User: What surface does this nanobody cover on its target, the ribonuclease P protein component from an unclassified Oleiphilus?

Target: MTETSDKTFPKSIRLLNAKDYSEVFSSVDIKISTQFFLCLARKRHDTNPRLGIIVAKKNVRLAVNRNRVKRLLRESFRHHKQDIPSYDIVLLAKHSSNQAEAEKISKELQYVWRKLKQKAKS

Starting nanobody: QVQLQESGGGLVQAGGSLRLSCAASGSIGLILDEGWYRQAPGKEREFVAAIIPFVATDYADSVKGRFTISRDNAKNTVYLQMNSLKPEDTAVYYCAVTAFGEYIMEYWGQGTQVTVSS

Model: It covers a largely hydrophobic patch, including the target's helical Y21 and F25 and strand residues L38, I54 and L92, plus a basic loop around K58. All structures and outcomes here are computed predictions, not experimental measurements. Numbering is sequential along each chain, not an antibody scheme. Each variant is built from and compared with the reference, the best design so far.

User: What do the binder mutations I52K and E106M do?

Model: The binder's I52, in CDR2, rests against target F25, L38 and L92, while E106, in CDR3, hydrogen-bonds to the backbone of target K57 and K58. Predicted affinity is far lower. No reliable pose emerges; burying a charge and removing those hydrogen bonds could both contribute.

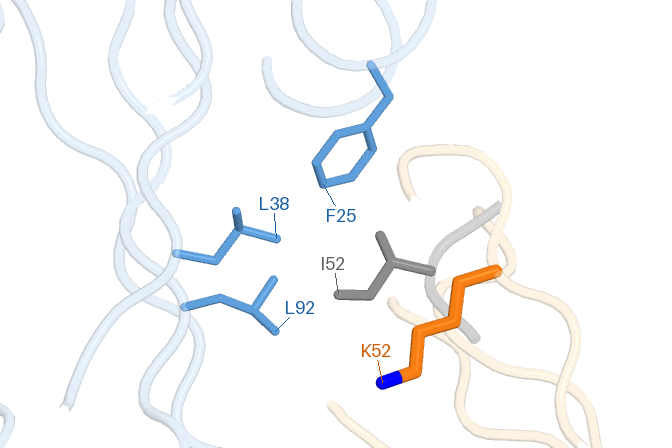
I52K beside F25, L38 and L92, with the old side chain gray, the new one orange and target residues blue. Only one of the repeated predictions is pictured each time, with dashes for its possible hydrogen bonds; the text goes by what most predictions agree on, which may be fewer bonds.

User: How about L30A, I52N and I104E?

Model: L30, in CDR1, touches target A18, Y21 and S22; I52 covers the hydrophobic patch; I104, in CDR3, grazes target I53. Predicted affinity is about unchanged, so the reference stays. A30 loses steady contact and N52 keeps only L38, but gains elsewhere, including a salt bridge from binder E44 to target R61, may compensate.

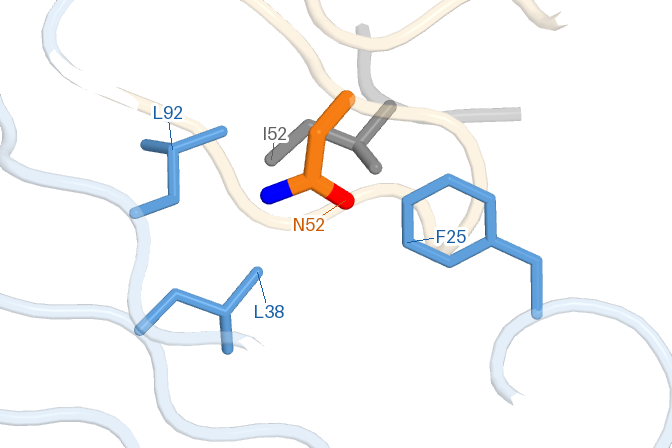
I52N with target F25, L38 and L92.

User: And D33E with M105E?

Model: D33, in CDR1, forms a salt bridge with target K58 and touches L92; M105, in CDR3, has no stable contact. The predicted effect is positive, and this variant becomes the reference. E33 keeps both contacts, lies against K58 and hydrogen-bonds to target N59. Its extra reach probably helps, though a contribution from E105, still unengaged, cannot be excluded.

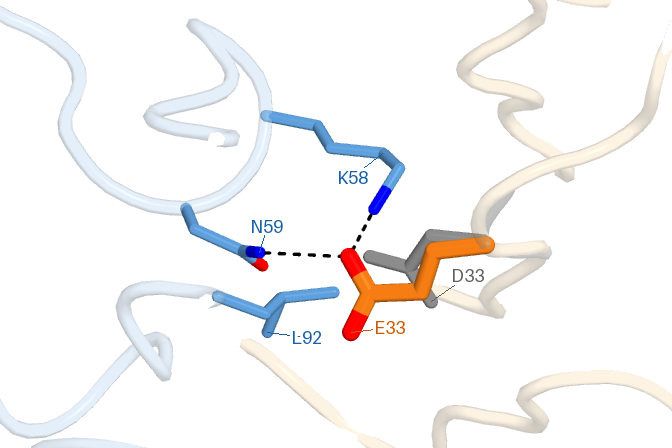
D33E with target K58, N59 and L92.

User: What follows from L32I and A56V?

Model: L32, in CDR1, sits against target Y21, F25 and I54, and the binder's A56, in CDR2, brushes target L38. Predicted affinity is lower. V56 still only brushes L38, while I32 loses Y21, which may be the cost in this setting.

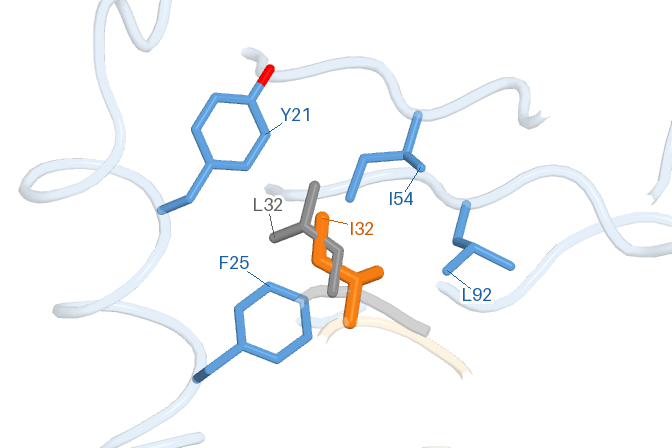
L32I with target Y21, F25, I54 and L92.

User: What about L30M, E33I and I104M?

Model: L30 meets target Y21 and S22, E33 holds K58 and N59, and I104 makes only glancing contacts. The predicted effect is strongly negative, with no dependable pose. Removing the acid paired with K58 is a plausible cause, though it is not isolated.

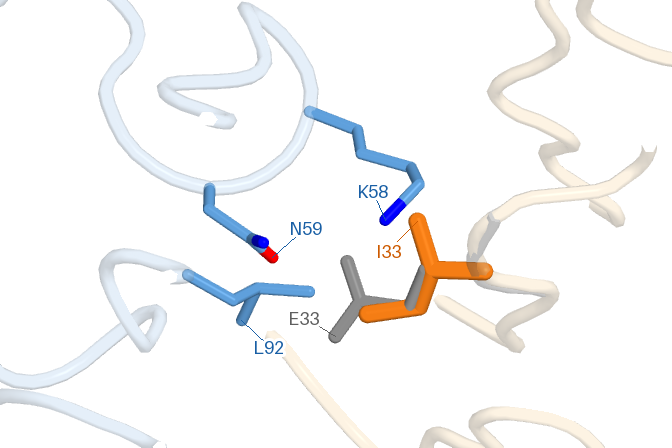
E33I, laid onto the reference pose, with target K58, N59 and L92.

User: How do L30V and A96S fare?

Model: L30 lies on target Y21 and S22, and A96, in CDR3, on K58. Predicted affinity is much lower. V30 trades Y21 for A18, S96 hardly reaches K58, and binder T98 and E106 lose some packing on the loop. New polar contacts appear, but seemingly cannot offset the looser fit.

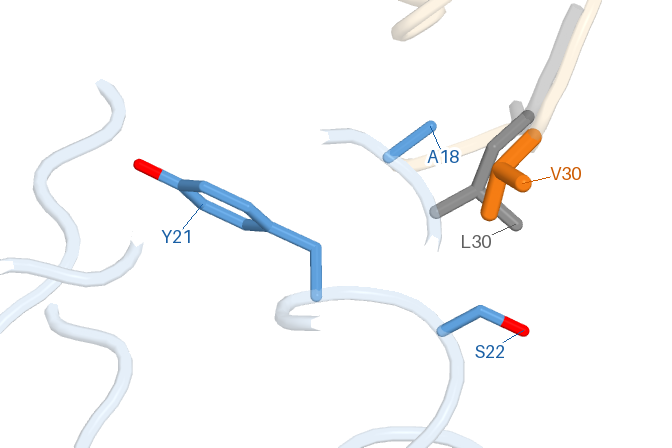
L30V with target A18, Y21 and S22.

User: Suppose the mutations are L32I, A96E and F100V?

Model: L32 touches target Y21, F25 and I54; A96 adjoins K58; F100, in CDR3, covers target N17, A18 and Y21. This has a large negative predicted effect. The pose is uncertain, but glutamate may crowd K58 despite its complementary charge, and valine may be too short for the helix.

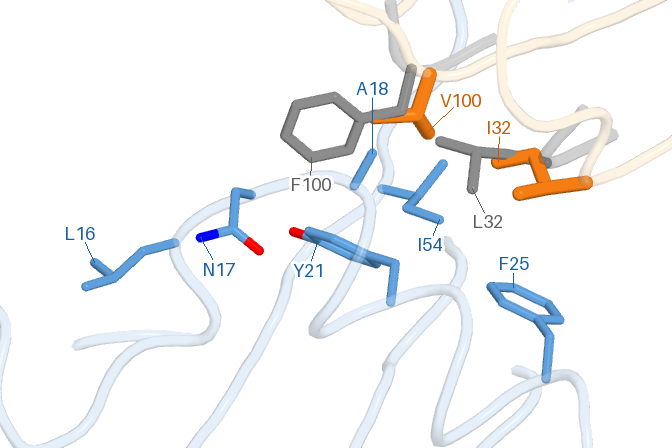
L32I and F100V with target L16, N17, A18, Y21, F25 and I54.

User: And L32Y with E106Q?

Model: L32 sits among target Y21, F25 and I54, while E106 grips the backbone of K57 and K58. Predicted affinity comes out far lower, without a trustworthy pose. Tyrosine may be too bulky, and glutamine gives up a charge suited to the basic loop.

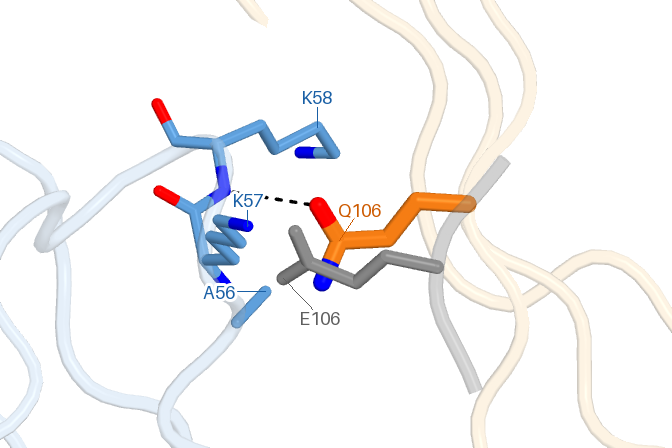
E106Q with target A56, K57 and K58.

User: What do T98V, F100L and E102D do in CDR3?

Model: T98 touches target A56, F100 covers N17, A18 and Y21, and E102 has no lasting contact. The predicted effect is sharply negative. V98 shifts to K58, L100 loses N17, and D102 stays free. These modest changes do not explain so large a drop.

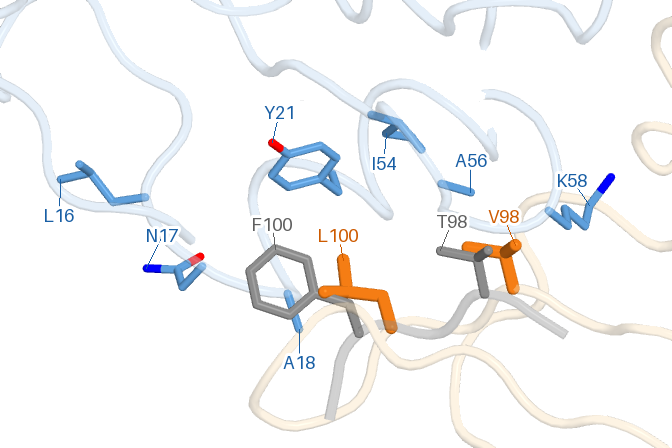
F100L and T98V with target residues including N17, A18, Y21, A56 and K58.

User: How about L30R, P53I and A56V?

Model: L30 contacts target Y21 and S22; in CDR2, P53 has no regular partner and A56 skims target L38. Predicted affinity is higher, and all three enter the reference. R30 leans on target F25, binder I53 on L38 and L40, and V56 on L38. Broader hydrophobic coverage probably outweighs the losses, which include binder V55's backbone hydrogen bond to target K31.

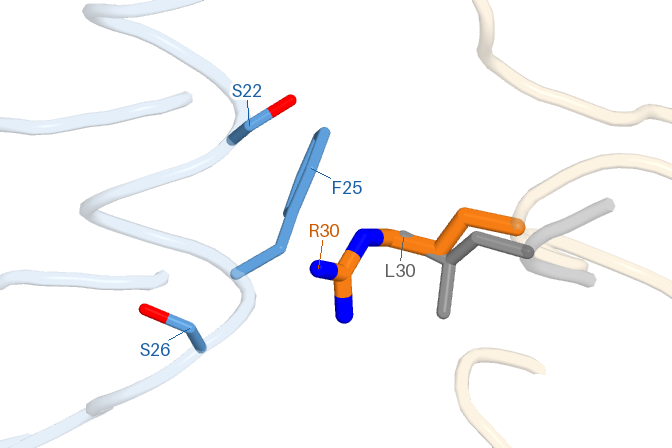
L30R, with the old binder laid onto the new pose, beside target S22, F25 and S26.

User: What happens with D58S, F100K and I104R?

Model: D58, in CDR2, grazes target K94 and H95; F100 now spans A18, Y21, F25 and I54; I104 also meets I54. Predicted affinity is far lower, and no pose is reliable. Two positive charges probably make poor replacements for hydrophobic contacts on an already basic target.

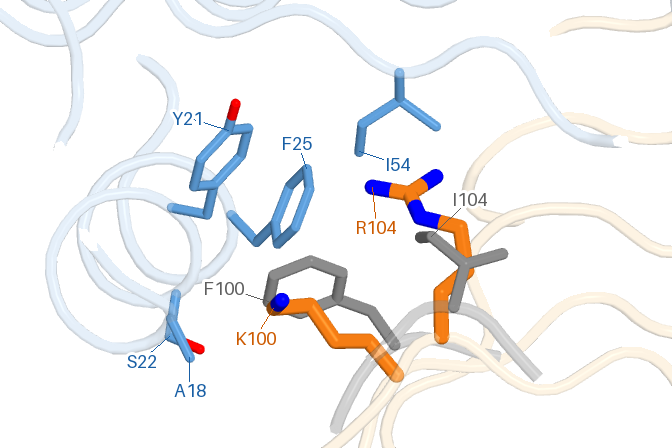
F100K and I104R, laid onto the reference pose, with target A18, Y21, S22, F25 and I54.

User: And E102D, I104F and E106I?

Model: E102 brushes target A18, I104 rests on I54, and E106 bonds to the loop backbone. The variant has a strongly negative predicted effect. D102 and F104 keep those partners, but I106 disengages, and binder positions 30, 52 and 53 lose some packing. Isoleucine's side chain cannot hydrogen-bond, a likely part of the cost.

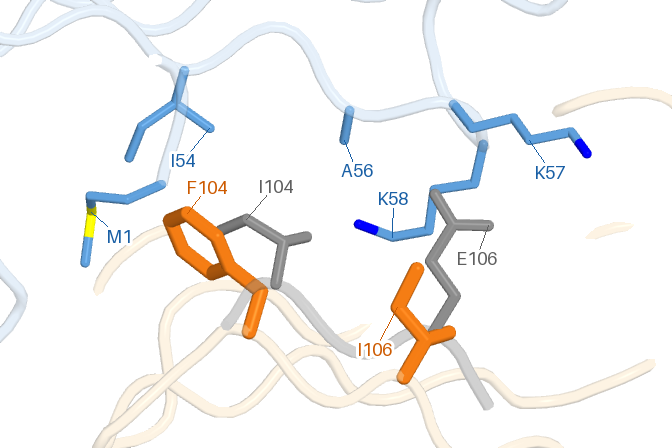
E106I and I104F with target M1, I54, A56, K57 and K58.

User: What of R30I, D58N and F100L?

Model: R30 lies on target F25, D58 is near K94 and H95, and F100 covers A18, Y21, F25 and I54. Much lower affinity is predicted. I30 touches S22 and F25, while L100 retains only A18 and F25. Losing the Y21 contact, or the acid near K94, may matter.

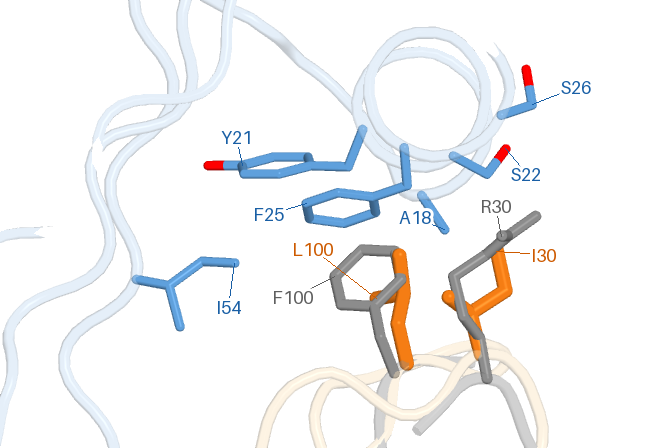
F100L and R30I with target A18, Y21, S22, F25, S26 and I54.

User: How does the variant with I52L, F100L and E105I compare?

Model: I52 touches target L38, L92 and K94, F100 spans the helix and I54, and E105 has no steady partner. The predicted effect is roughly neutral, leaving the reference in place. L52 keeps only L38, but L100 holds Y21, S22 and F25, and binder framework Y37 gains a hydrogen bond to target K58. Gains and losses appear to balance.

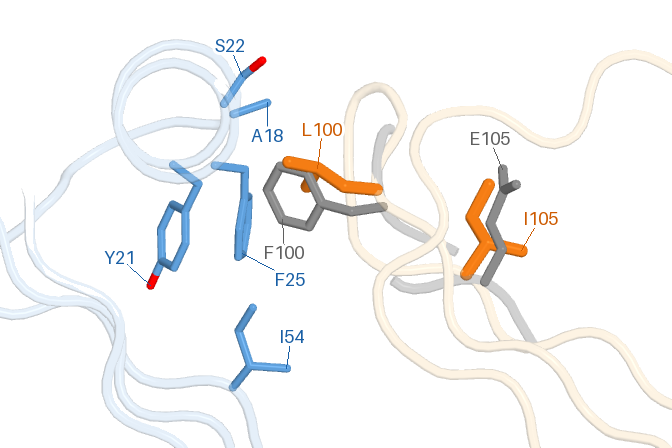
F100L and E105I with target A18, Y21, S22, F25 and I54.

User: What comes of L32W, T98W and F100V?

Model: In this reference, L32 rests on target F25, T98 hydrogen-bonds to target K58, and F100 covers target A18, Y21, F25 and I54. Predicted affinity is far lower. With no credible pose, new contacts cannot be assigned. Two tryptophans may overfill spaces that held much smaller side chains, while valine probably covers too little of the helix.

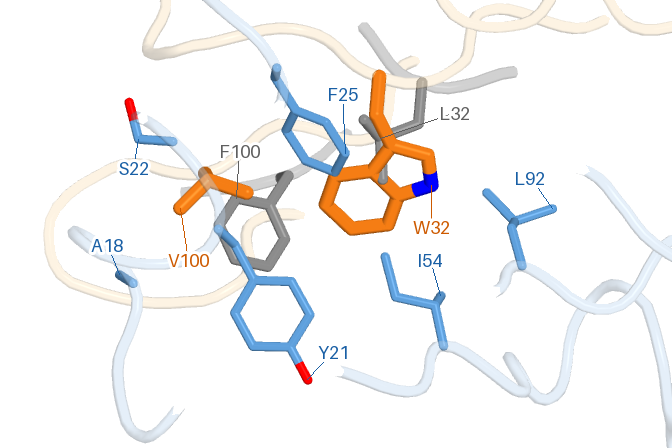
F100V and L32W with target A18, Y21, S22, F25, I54 and L92.

User: What about L32I together with I52L?

Model: L32 touches only target F25, while I52 meets L38, L92 and K94. The predicted effect is positive, so both mutations are kept. I32 adds target I54, L52 keeps just L38, and binder Y37 gains its bond to K58. Unlike before, position 32 has no Y21 contact to lose, which may explain why isoleucine now fits.

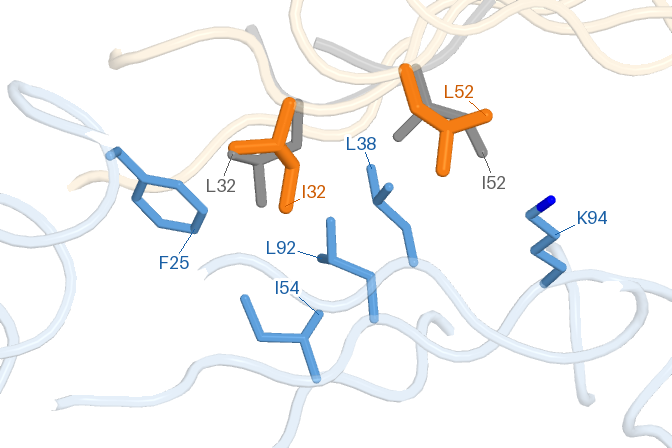
L32I and I52L with target F25, L38, I54, L92 and K94.

User: How do F54G, F100L and G101R fare?

Model: The binder's F54, in CDR2, has no consistent partner; F100 covers target A18, Y21, F25 and I54; and G101, in CDR3, just reaches target A18. Higher affinity is predicted, making this variant the reference. L100 lies along the helix on A18, Y21, S22 and F25, while G54 stays free and R101 only grazes A18. Elsewhere, R30 gains a hydrogen bond to target S22, L52 reaches target L92, and binder I53 meets target F25. The loops may settle more closely onto the patch, but F100L has also appeared in neutral and much poorer variants, so it cannot take the credit alone.

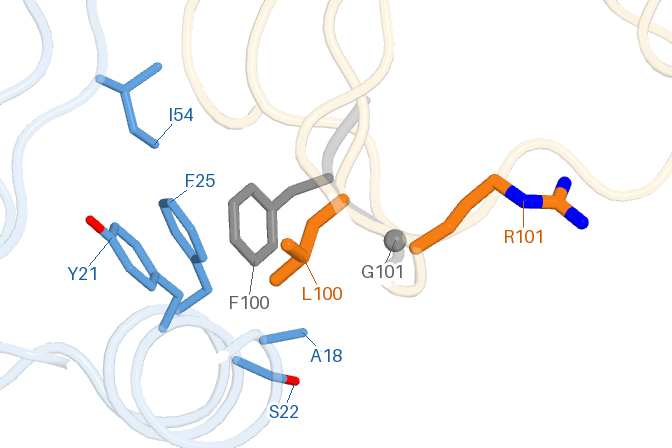
F100L and G101R with target A18, Y21, S22, F25 and I54.

User: And R30T with L52K?

Model: R30 hydrogen-bonds to target S22 and lies against F25 and S26, while L52 sits on target L38 and L92. The predicted effect is negative. T30 retains only F25 and K52 only L38; binder I53 also loses F25 and L38, and Y37 loses its hydrogen bond to K58. Threonine is probably too short to replace arginine's contacts, and lysine's charge seems ill suited to the hydrophobic strands.

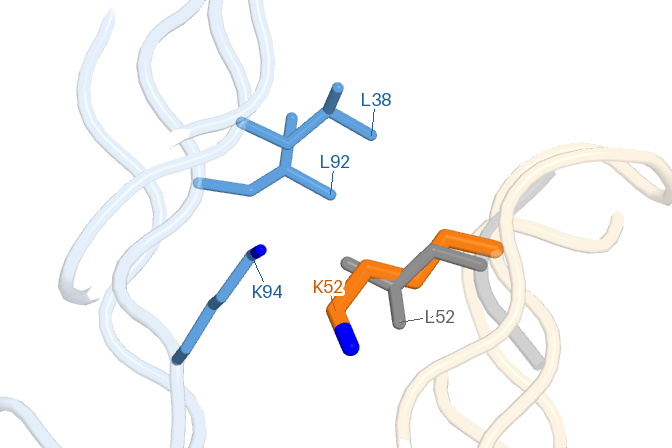
L52K with target L38, L92 and K94.

User: Which design is best overall?

Model: It is the reference reached with F54G, F100L and G101R, which also carries L30R, L32I, D33E, I52L, P53I, A56V and M105E. Its predicted affinity is far higher than that of the start, and its interface is modelled with confidence.

Final nanobody: QVQLQESGGGLVQAGGSLRLSCAASGSIGRIIEEGWYRQAPGKEREFVAAILIGVVTDYADSVKGRFTISRDNAKNTVYLQMNSLKPEDTAVYYCAVTALREYIEEYWGQGTQVTVSS

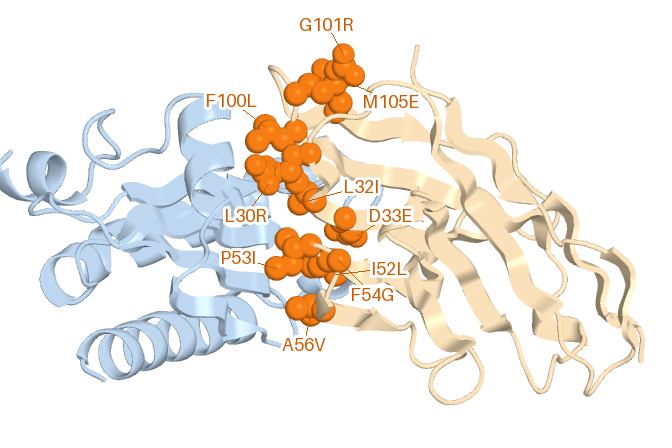
The whole final complex, with the target pale blue, the binder pale orange and side chains that differ from the start as orange spheres.

User: What does this target want from a binder?

Model: The predictions favor acidic side chains at the target's basic loop and snug, mostly aliphatic ones on the patch beside it. At the loop, binder E33 pairs with target K58 and bonds to N59, while binder E106 holds the backbone of K57 and K58, supported by framework Y37 and W108. On the patch, binder I32, L52, I53 and V56 together cover target F25, L38, L40 and L92, and binder I104 covers target I54. The target's helix suits leucine or phenylalanine at binder position 100, in contact with Y21, and a long arginine at position 30 that both packs and hydrogen-bonds.

Because the mutations come in groups, the warnings are inferences. The predictions argue against removing the acid at binder position 33 or 106, placing large aromatics at 32 or 98, shortening 100 to valine, or putting positive charge at 52, 100 or 104.